# Reshaping a minibinder against a Fusobacterium Gp49 family protein

The surface this binder covers is a largely hydrophobic helix near the C-terminus of a Gp49 family protein from Fusobacterium, together with the tail that follows it and some neighbouring strands and loops. The 87-residue minibinder meets it with two helices and part of a sheet.

Target sequence: MRKQFLVTEVVEVEEMSLANYYESEGLGNGETSQERVYRIFHKDGRTSMCPKDIFLRKAYEIENNSIPDELVEEFITEKNIYTKIMFGKKTTVLEYKLANGFTGIESTSSVDDKNYSEEIGAKILLNRVKNQIWYGLGFALGMANIKVEV

Starting binder: MTEKERAALEQYREKAQERADEFAEYIQGMSDDEAETMVGLAQAALNLIVPRNLDFLENASPTLSVKRNKDTGRYEVTLEVEPEEES

Computed backbone of the complex, before any changes:
């Protein structure tokens, strides 16, 4: 029975064909498949293999051990933006869902209703959420990079 | 658990707490509702990116907790890492 895993580490990968992978592992049994795979280099020195398309469904590319803006944008998987009247004031509301299943809601209102703009409110809220995501992922990345001497 | 594994776990806990202290500084200006949201988001991100470099931490997840110090008004953040079987 297969188990489900969520990749929870920063790894380096090398793209190659499945045939080349088997040859590189000394398992050259006549495999000719040109399917793209990643050879995965774990921090503990172990290696493993995963088909490229499967790996990319579960992992995000990073650069220089930092969270790129594109990743933050893609991390918001669902969003809903609307205007709601709250205590007589126009309020922009953003409901969102993240790639890890986290859901949240943010809101902002104009000090002056005649200057209210849902577009401006949405920009403010999206930037706020993106900053929160950036910080949260950066925190988790820092935790994943902790090294201990044994 | 071996003595080396205990030392490694304690070293991990110390470094993890340094990160928790930095997180606490980030949230100090937030309302209680905003801080709770940020802690929840960070916990969800942490559940996604849990280090597995320590073989004896199988199925353990770091857990963030936050408490407002009533005397100072400041948030205090603790990060706990416990093996699942022993608590």
């Amino acid at each position: 029975m297969r188990k489900q895993f969520l990749v929870t580490e920063v790894v380096e990968v090398e793209e190659m064909s499945l045939a080349n992978y088997y040859e590189s592992e000394g398992l050259g049994n006549g495999e000719t498949s040109q399917e793209r795979v990643y050879r995965i280099f774990h921090k503990d020195g172990r290696t493993s293999m995963c088909p490229k398309d499967i790996f990319l469904r579960k992992a995000y590319e990073i650069e220089n051990n930092s969270i790129p803006d594109e990743l933050v944008e893609e991390f918001i998987t669902e969003k809903n933006i609307y205007t709601k009247i709250m205590f007589g004031k126009k309020t922009t509301v953003l409901e969102y869902k993240l790639a890890n299943g986290f859901t949240g809601i943010e809101s902002t209102s104009s000090v002056d209703d005649k200057n209210y703009s849902e577009e401006i409110g949405a920009k403010i809220l999206l930037n706020r959420v993106k900053n929160q995501i950036w910080y949260g992922l950066g925190f988790a990345l820092g935790m994943a990079n902790i090294k201990v001497e044994v | 658990m071996t003595e080396k594994e205990r030392a490694a776990l304690e070293q991990y806990r110390e470094k993890a707490q340094e990160r928790a202290d930095e997180f606490a500084e980030y949230i100090q200006g937030m309302s209680d509702d905003e801080a709770e949201t940020m802690v929840g988001l960070a916990q969800a991100a942490l559940n996604l990116i849990v280090p597995r470099n320590l073989d004896f931490l199988e199925n353990a997840s770091p857990t963030l907790s936050v408490k407002r110090n009533k005397d100072t008004g400041r948030y205090e953040v603790t990060l706990e890492v416990e093996p699942e079987e022993e608590s």

All structures and effects here are computed rather than measured, resting on how a predictive model rates the interface. Each candidate makes two mutations in the incumbent, the best binder so far, so neither mutation can be judged alone.

## Glu22Asp and Leu79Asp

We begin with aspartate in place of both Glu22, which grazes target Tyr135 from helix 1, and Leu79, which rests on target Phe139 and Met143 from strand 2. According to the structural model, the pair greatly decreases binding. No reliable pose emerges, plausibly because a carboxylate is costly to bury against those nonpolar side chains.

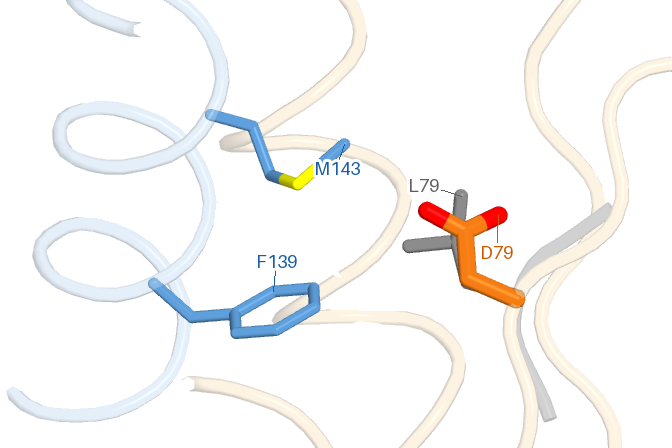
Aspartate in place of Leu79, overlaid on the incumbent's pose, with the old side chain gray, the new one orange, and target Phe139 and Met143 blue. Dashes in these pictures mark polar contacts in a single prediction; the discussion ignores those that don't recur across predictions.

## Tyr26Leu and Leu46Gly

Leucine goes in place of Tyr26, which leans on target Tyr135, and glycine in place of Leu46, which meets target Phe139 and Met143. What this does, basically, is cut predicted binding sharply. The binder's placement becomes uncertain; glycine probably leaves a cavity and loosens helix 2.

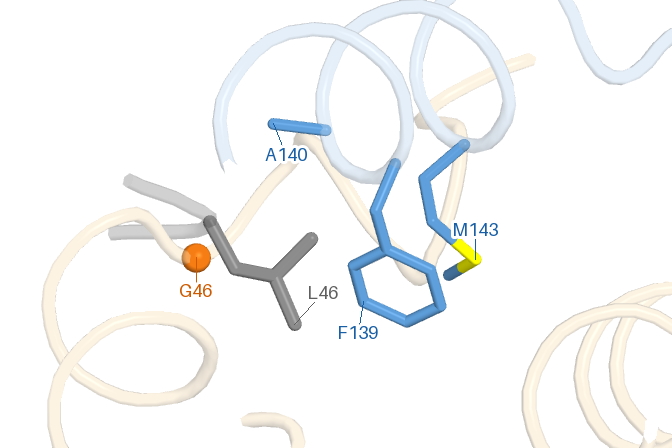
Glycine in place of Leu46, overlaid near target Phe139, Ala140 and Met143.

## Leu48Tyr and Leu79Trp

This candidate has tyrosine in place of Leu48, which touches target Leu6, Phe75 and Asn100, and tryptophan in place of Leu79, beside target Phe139 and Met143. I flag it as probably far looser than the incumbent, going by the prediction. Its contacts are unresolved, but the rings may overfill spaces that suit leucine.

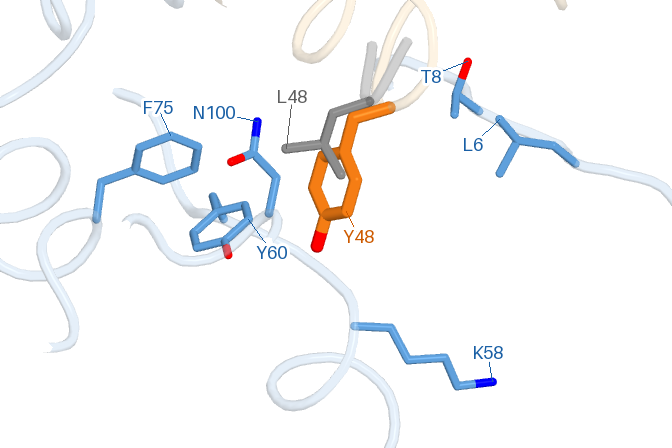
Tyrosine in place of Leu48, with target Leu6, Phe75 and Asn100.

## Phe23Asp and Ala45Val

Here aspartate stands in place of Phe23, which lies against target Tyr135 and Phe139, and valine in place of Ala45, against target Leu137. Binding-wise, the variant is predicted to be severely impaired. There is no dependable pose, though trading an aromatic contact for a charge is a likely liability.

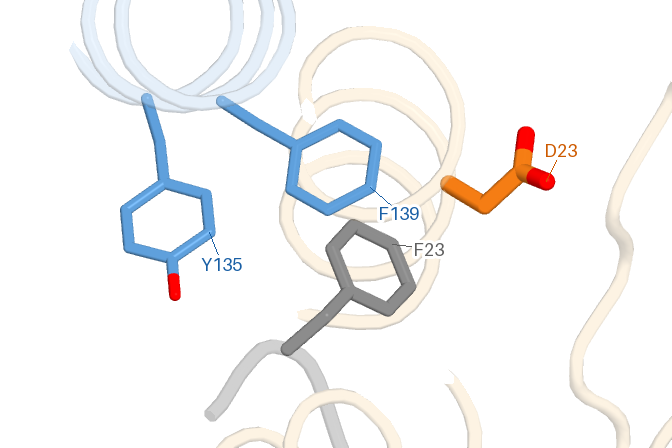
Aspartate in place of Phe23, overlaid near target Tyr135 and Phe139.

## Arg19Gln and Leu64Phe

Next comes glutamine in place of Arg19, which runs along target Phe139, Gly142 and Met143, with phenylalanine in place of Leu64, a strand 1 neighbour of target Phe139. The computed effect is strongly unfavorable. The complex is poorly defined; glutamine may lack the reach of arginine's long chain, or the new ring may crowd the site.

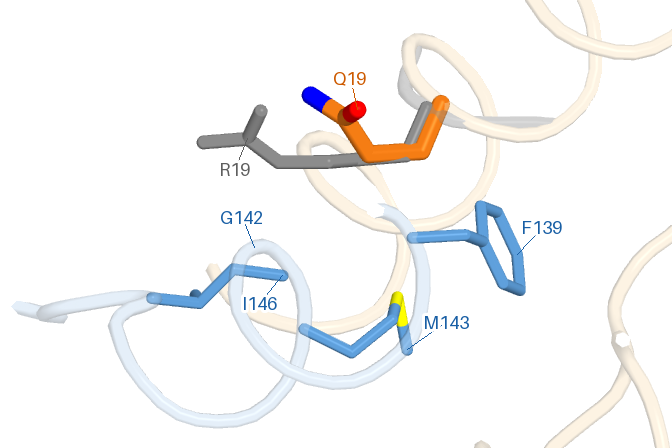
Glutamine in place of Arg19, overlaid near target Phe139, Gly142 and Met143.

## Met38Tyr and Leu41Tyr

Helix 2 takes tyrosine in place of both Met38, which contacts target Gln132 and Tyr135, and Leu41, which sits among target Leu98, Phe102, Gln132 and Ile133. According to the model, this decreases binding, though less drastically than the earlier pairs. The pose is again unreliable, and rigid rings may fit less readily than aliphatic chains.

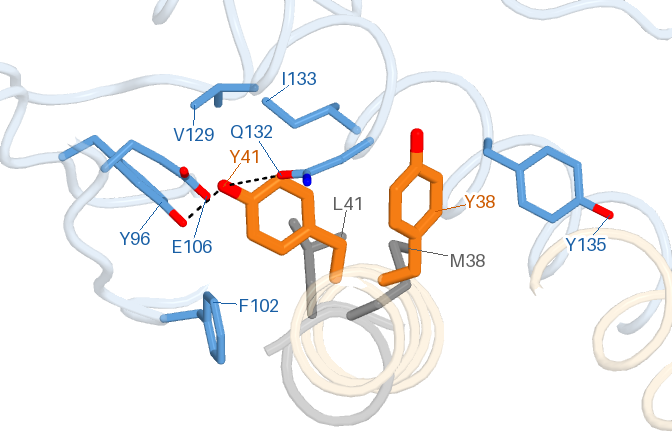
Tyrosines in place of Met38 and Leu41, with target Phe102, Gln132, Ile133 and Tyr135.

## Tyr12Gln and Ala45Ile

Glutamine goes in place of Tyr12, which covers target Met143, Ile146 and Val148, and isoleucine in place of Ala45, facing target Leu137. In essence, this reduces expected binding greatly. With no settled pose, I can only suspect that glutamine covers the target's tail poorly while isoleucine pushes the helices apart.

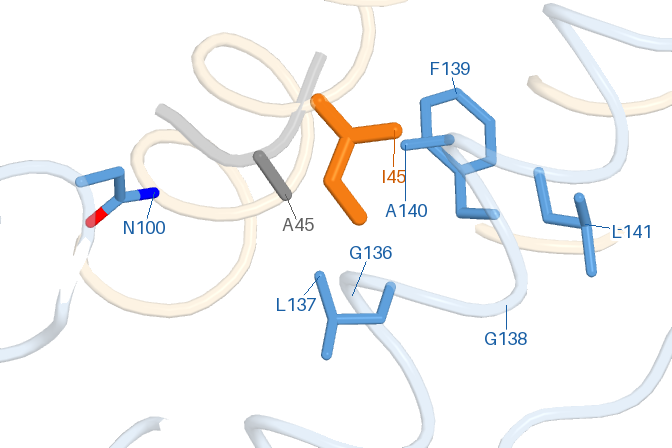
Isoleucine in place of Ala45, overlaid near target Gly136, Leu137 and Ala140.

## Tyr12Trp and Leu41Phe

Two side chains grow: tryptophan in place of Tyr12, at target Met143 and the tail, and phenylalanine in place of Leu41, in the pocket by target Leu98 and Ile133. The prediction flags these as probably much looser than the incumbent. No trustworthy contacts remain, and excess bulk at either site could be responsible.

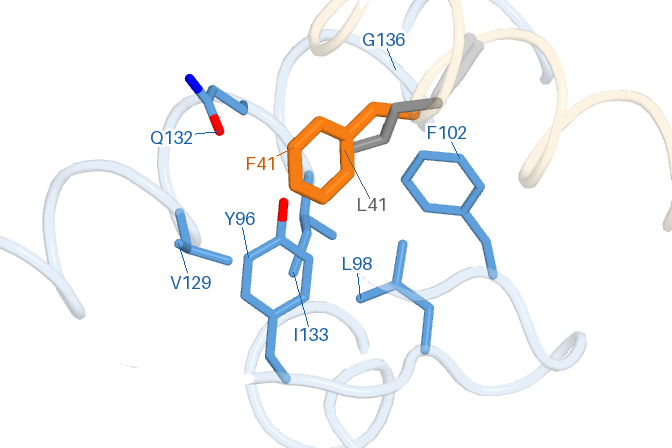
Phenylalanine in place of Leu41, with target Leu98, Phe102, Gln132 and Ile133.

## Tyr12Gln and Leu46Phe

Glutamine returns in place of Tyr12, the partner of target Met143, Ile146 and Val148, now with phenylalanine in place of Leu46, next to target Phe139 and Met143. Modelled binding is heavily impaired, and the pose is uncertain. Losing the tyrosine is a recurring suspect, although it never changes alone.

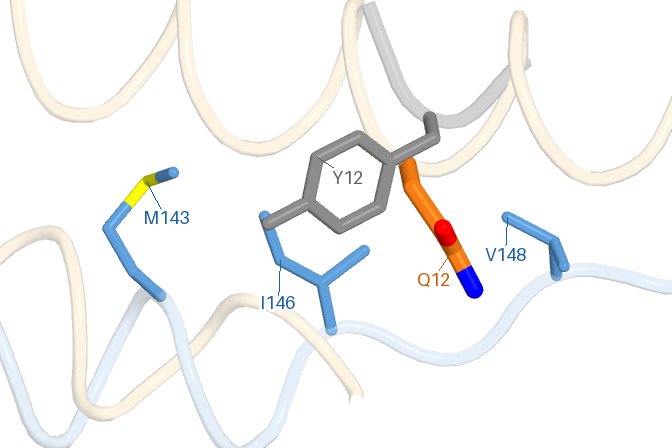
Glutamine in place of Tyr12, overlaid near target Met143, Ile146 and Val148.

## Leu46Lys and Val50Ala

This candidate puts lysine in place of Leu46, on target Phe139 and Met143, and alanine in place of Val50, whose backbone hydrogen bonds to target Thr8. Against this target, the pair computes as very unfavorable. The model cannot place the binder convincingly. Alanine keeps the same backbone groups, so the buried charge seems the likelier cause.

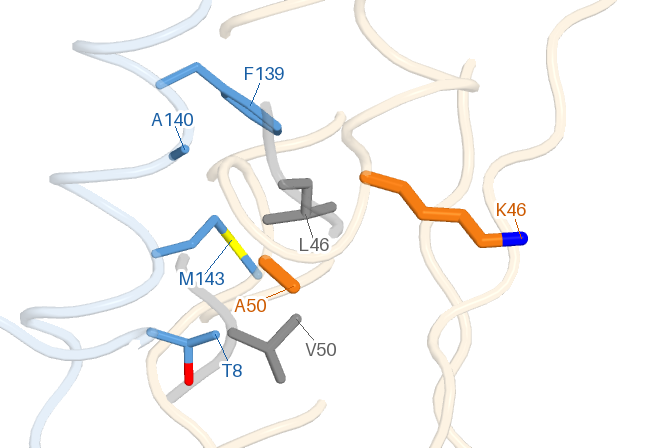
Lysine in place of Leu46 and alanine in place of Val50, overlaid near target Thr8, Phe139 and Met143.

## Ala8Met and Pro51Ile

At the periphery, methionine goes in place of Ala8, which brushes target Val148 and Val150, and isoleucine in place of Pro51, which has no persistent target contact. According to the model, binding decreases steeply. No firm pose results, and the old contacts do not explain why; perhaps proline shapes the end of helix 2.

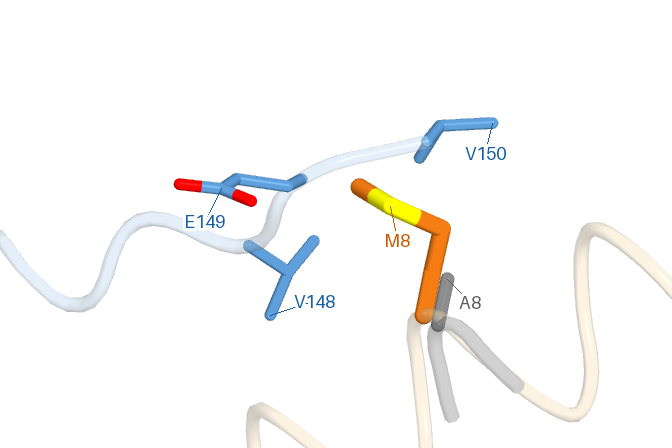
Methionine in place of Ala8, overlaid near target Val148, Glu149 and Val150.

## Arg19Lys and Leu79Asp

Now we have lysine in place of Arg19 and aspartate in place of Leu79, two residues that both touch target Phe139 and Met143. What this does is reduce predicted binding drastically. The docking is doubtful, as it was with this aspartate before, so the charge could account for the loss whether or not lysine is tolerated.

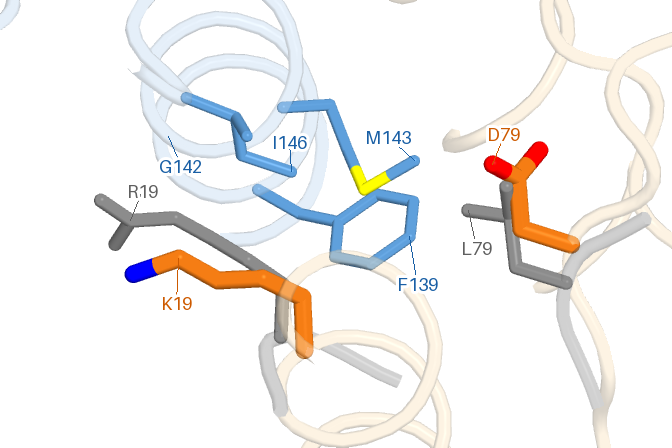
Lysine in place of Arg19 and aspartate in place of Leu79, with target Phe139, Gly142 and Met143.

## Ala44Leu and Leu48Ile

Leucine goes in place of Ala44, which touches target Phe102 and makes a backbone hydrogen bond to target Asn100, and isoleucine in place of Leu48, by target Leu6, Phe75 and Asn100. The model flags the pair as probably far looser than the incumbent. Its placement is unsure; the extra bulk at binder position 44 may prevent a close approach.

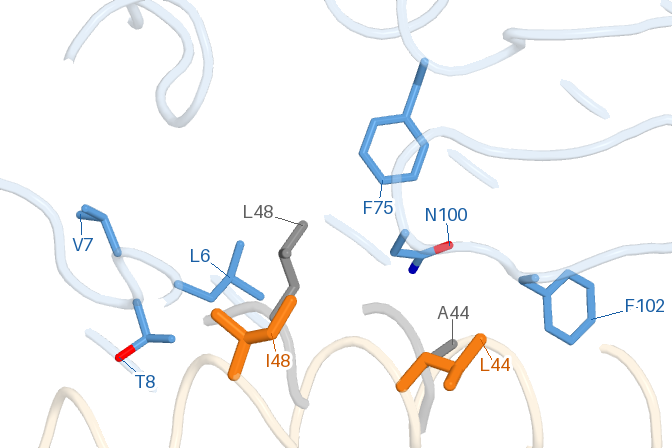
Leucine in place of Ala44 and isoleucine in place of Leu48, overlaid near target Phe75, Asn100 and Phe102.

## Gln11Ala and Ala42Thr

Here alanine stands in place of Gln11, which touches target Val148 and hydrogen bonds to the backbone of target Glu149, and threonine in place of Ala42, which just reaches target Phe139. Binding-wise, the variant is predicted to be improved, and both mutations carry forward in the new incumbent.

Binder Ala11 keeps the contact with target Val148 but loses the hydrogen bond, while binder Thr42 settles against target Gly136 and Phe139. Glycine leaves room on a helix surface, which threonine plausibly fills, though either mutation could supply the gain. Elsewhere on the binder, Ala8 engages target Val150, Lys15 reaches target Val148, and Arg19 hydrogen bonds to the backbone of target Phe139, a residue that binder Leu64 no longer lies against.

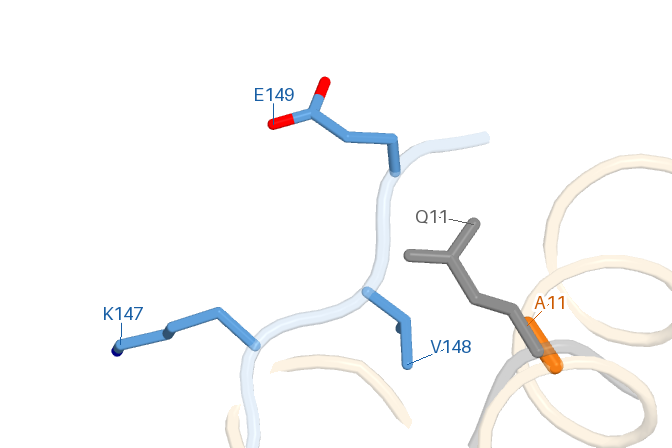
Alanine in place of Gln11, with target Lys147, Val148 and Glu149.

## Tyr12Val and Ala44Asn

Valine goes in place of Tyr12, which covers target Met143, Ile146 and Val148 and hydrogen bonds to the methionine's backbone, and asparagine in place of Ala44, against target Asn100. The computed effect is strongly unfavorable. No credible pose appears; valine offers neither tyrosine's reach nor its hydroxyl, and asparagine may be too large for its site.

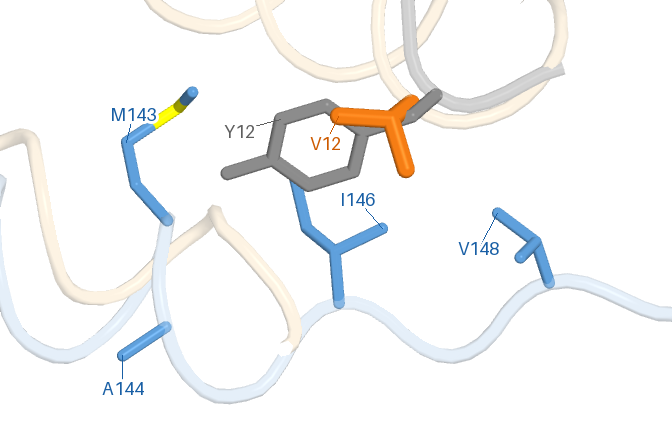
Valine in place of Tyr12, overlaid near target Met143, Ile146 and Val148.

## Arg19Met and Thr42Leu

Next is methionine in place of Arg19, which lies on target Phe139 and Met143 and bonds to the former's backbone, with leucine in place of Thr42, over target Gly136 and Phe139. According to the model, this greatly decreases binding. The new contacts are uncertain, but methionine's side chain cannot donate that hydrogen bond, and leucine may exceed the room that threonine fills.

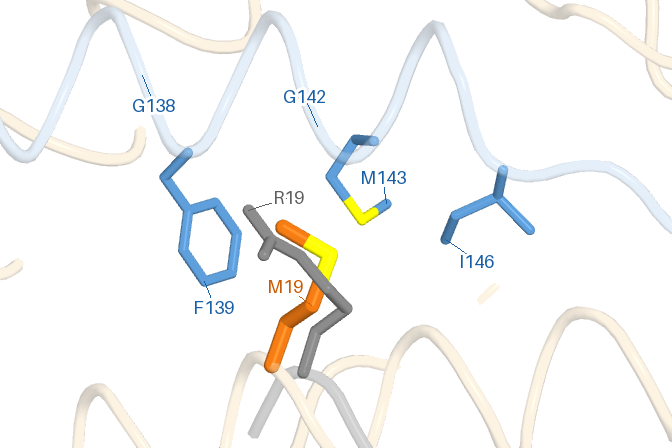
Methionine in place of Arg19, with target Phe139, Gly142 and Met143.

## Met38Gln and Leu41Ile

This candidate has glutamine in place of Met38, on target Gln132 and Tyr135, and isoleucine in place of Leu41, among target Leu98, Phe102, Gln132 and Ile133. What the pair does, basically, is boost predicted binding, and it becomes the incumbent.

Both new side chains keep the old neighbours, and binder Gln38 adds a hydrogen bond to the backbone of target Gln132. That target residue also gains a hydrogen bond with the backbone of binder Glu34 and a contact with binder Thr37. Packing lapses between binder Lys15 and target Val148, and between binder Ala44 and target Asn100. My reading is that the start of helix 2 seats more closely, helped by the amide, the reshaped aliphatic chain, or both.

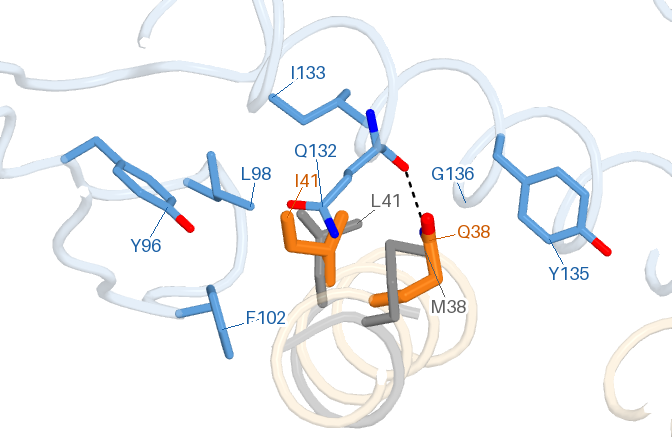
Glutamine in place of Met38 and isoleucine in place of Leu41, with target Leu98, Phe102, Gln132 and Tyr135.

## Arg19Trp and Ile41Trp

Tryptophan goes in place of both Arg19, which spans target Phe139, Gly142 and Met143, and Ile41, in the pocket by target Leu98 and Ile133. The prediction flags this as probably much looser than the incumbent. It yields no secure pose, consistent with a pocket too small for rings and with losing arginine's hydrogen bond.

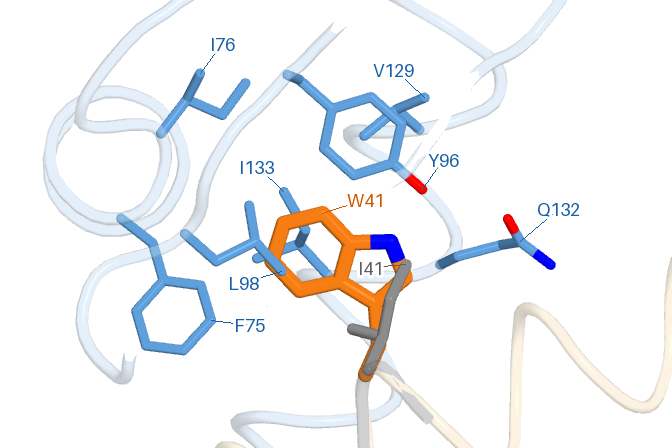
Tryptophan in place of Ile41, overlaid near target Tyr96, Leu98, Gln132 and Ile133.

## Phe23Ile and Ala45Met

Here we have isoleucine in place of Phe23, against target Tyr135 and Phe139, and methionine in place of Ala45, against target Leu137. Predicted binding is badly impaired, and the incumbent stays.

Binder Ile23 makes no lasting contact, and binder Met45 only skims target Asn131 and Tyr135. Binder Tyr12 leaves target Val148, and binder Glu34 and Thr37 release target Gln132. The binder appears to shift, perhaps because methionine cannot fit where alanine sat.

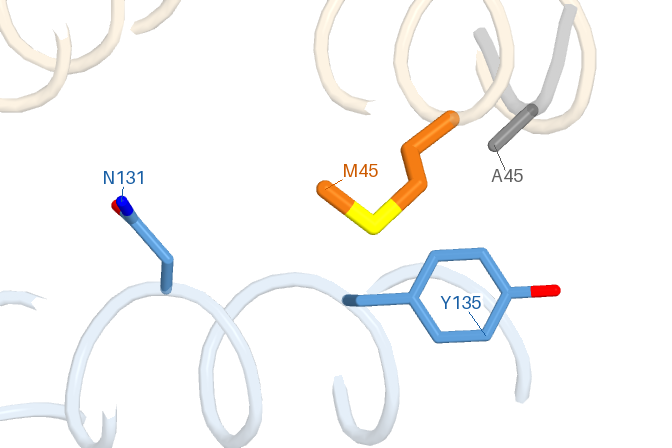
Methionine in place of Ala45, with target Asn131 and Tyr135 and the old binder overlaid on the new pose.

## The resulting design and the target's preferences

The best design has alanine in place of Gln11, glutamine in place of Met38, isoleucine in place of Leu41 and threonine in place of Ala42. It is predicted to bind far better than the start, with a confidently modelled interface.

Final binder: MTEKERAALEAYREKAQERADEFAEYIQGMSDDEAETQVGITQAALNLIVPRNLDFLENASPTLSVKRNKDTGRYEVTLEVEPEEES

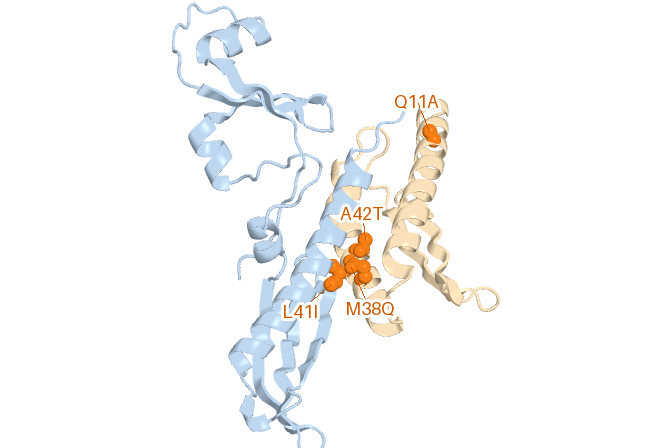
The final complex, with the target pale blue, the binder pale orange and the side chains that differ from the start as orange spheres.

The predictions favor a snug, largely nonpolar cover for target Phe139 and Met143, supplied by binder Phe23, Leu46 and Leu79, with binder Tyr12 and Arg19 adding both packing and hydrogen bonds to the target's backbone. Along binder helix 2, they favor glutamine at 38, an aliphatic isoleucine at 41, a modest threonine at 42, alanines at 44 and 45, and leucine at 48.

Because the mutations come in pairs, each preference is an inference. Taken together, the predictions argue against charges at binder positions 23, 46 and 79, rings at 41, added bulk at 44 and 45, and giving up the tyrosine at 12 or the arginine at 19.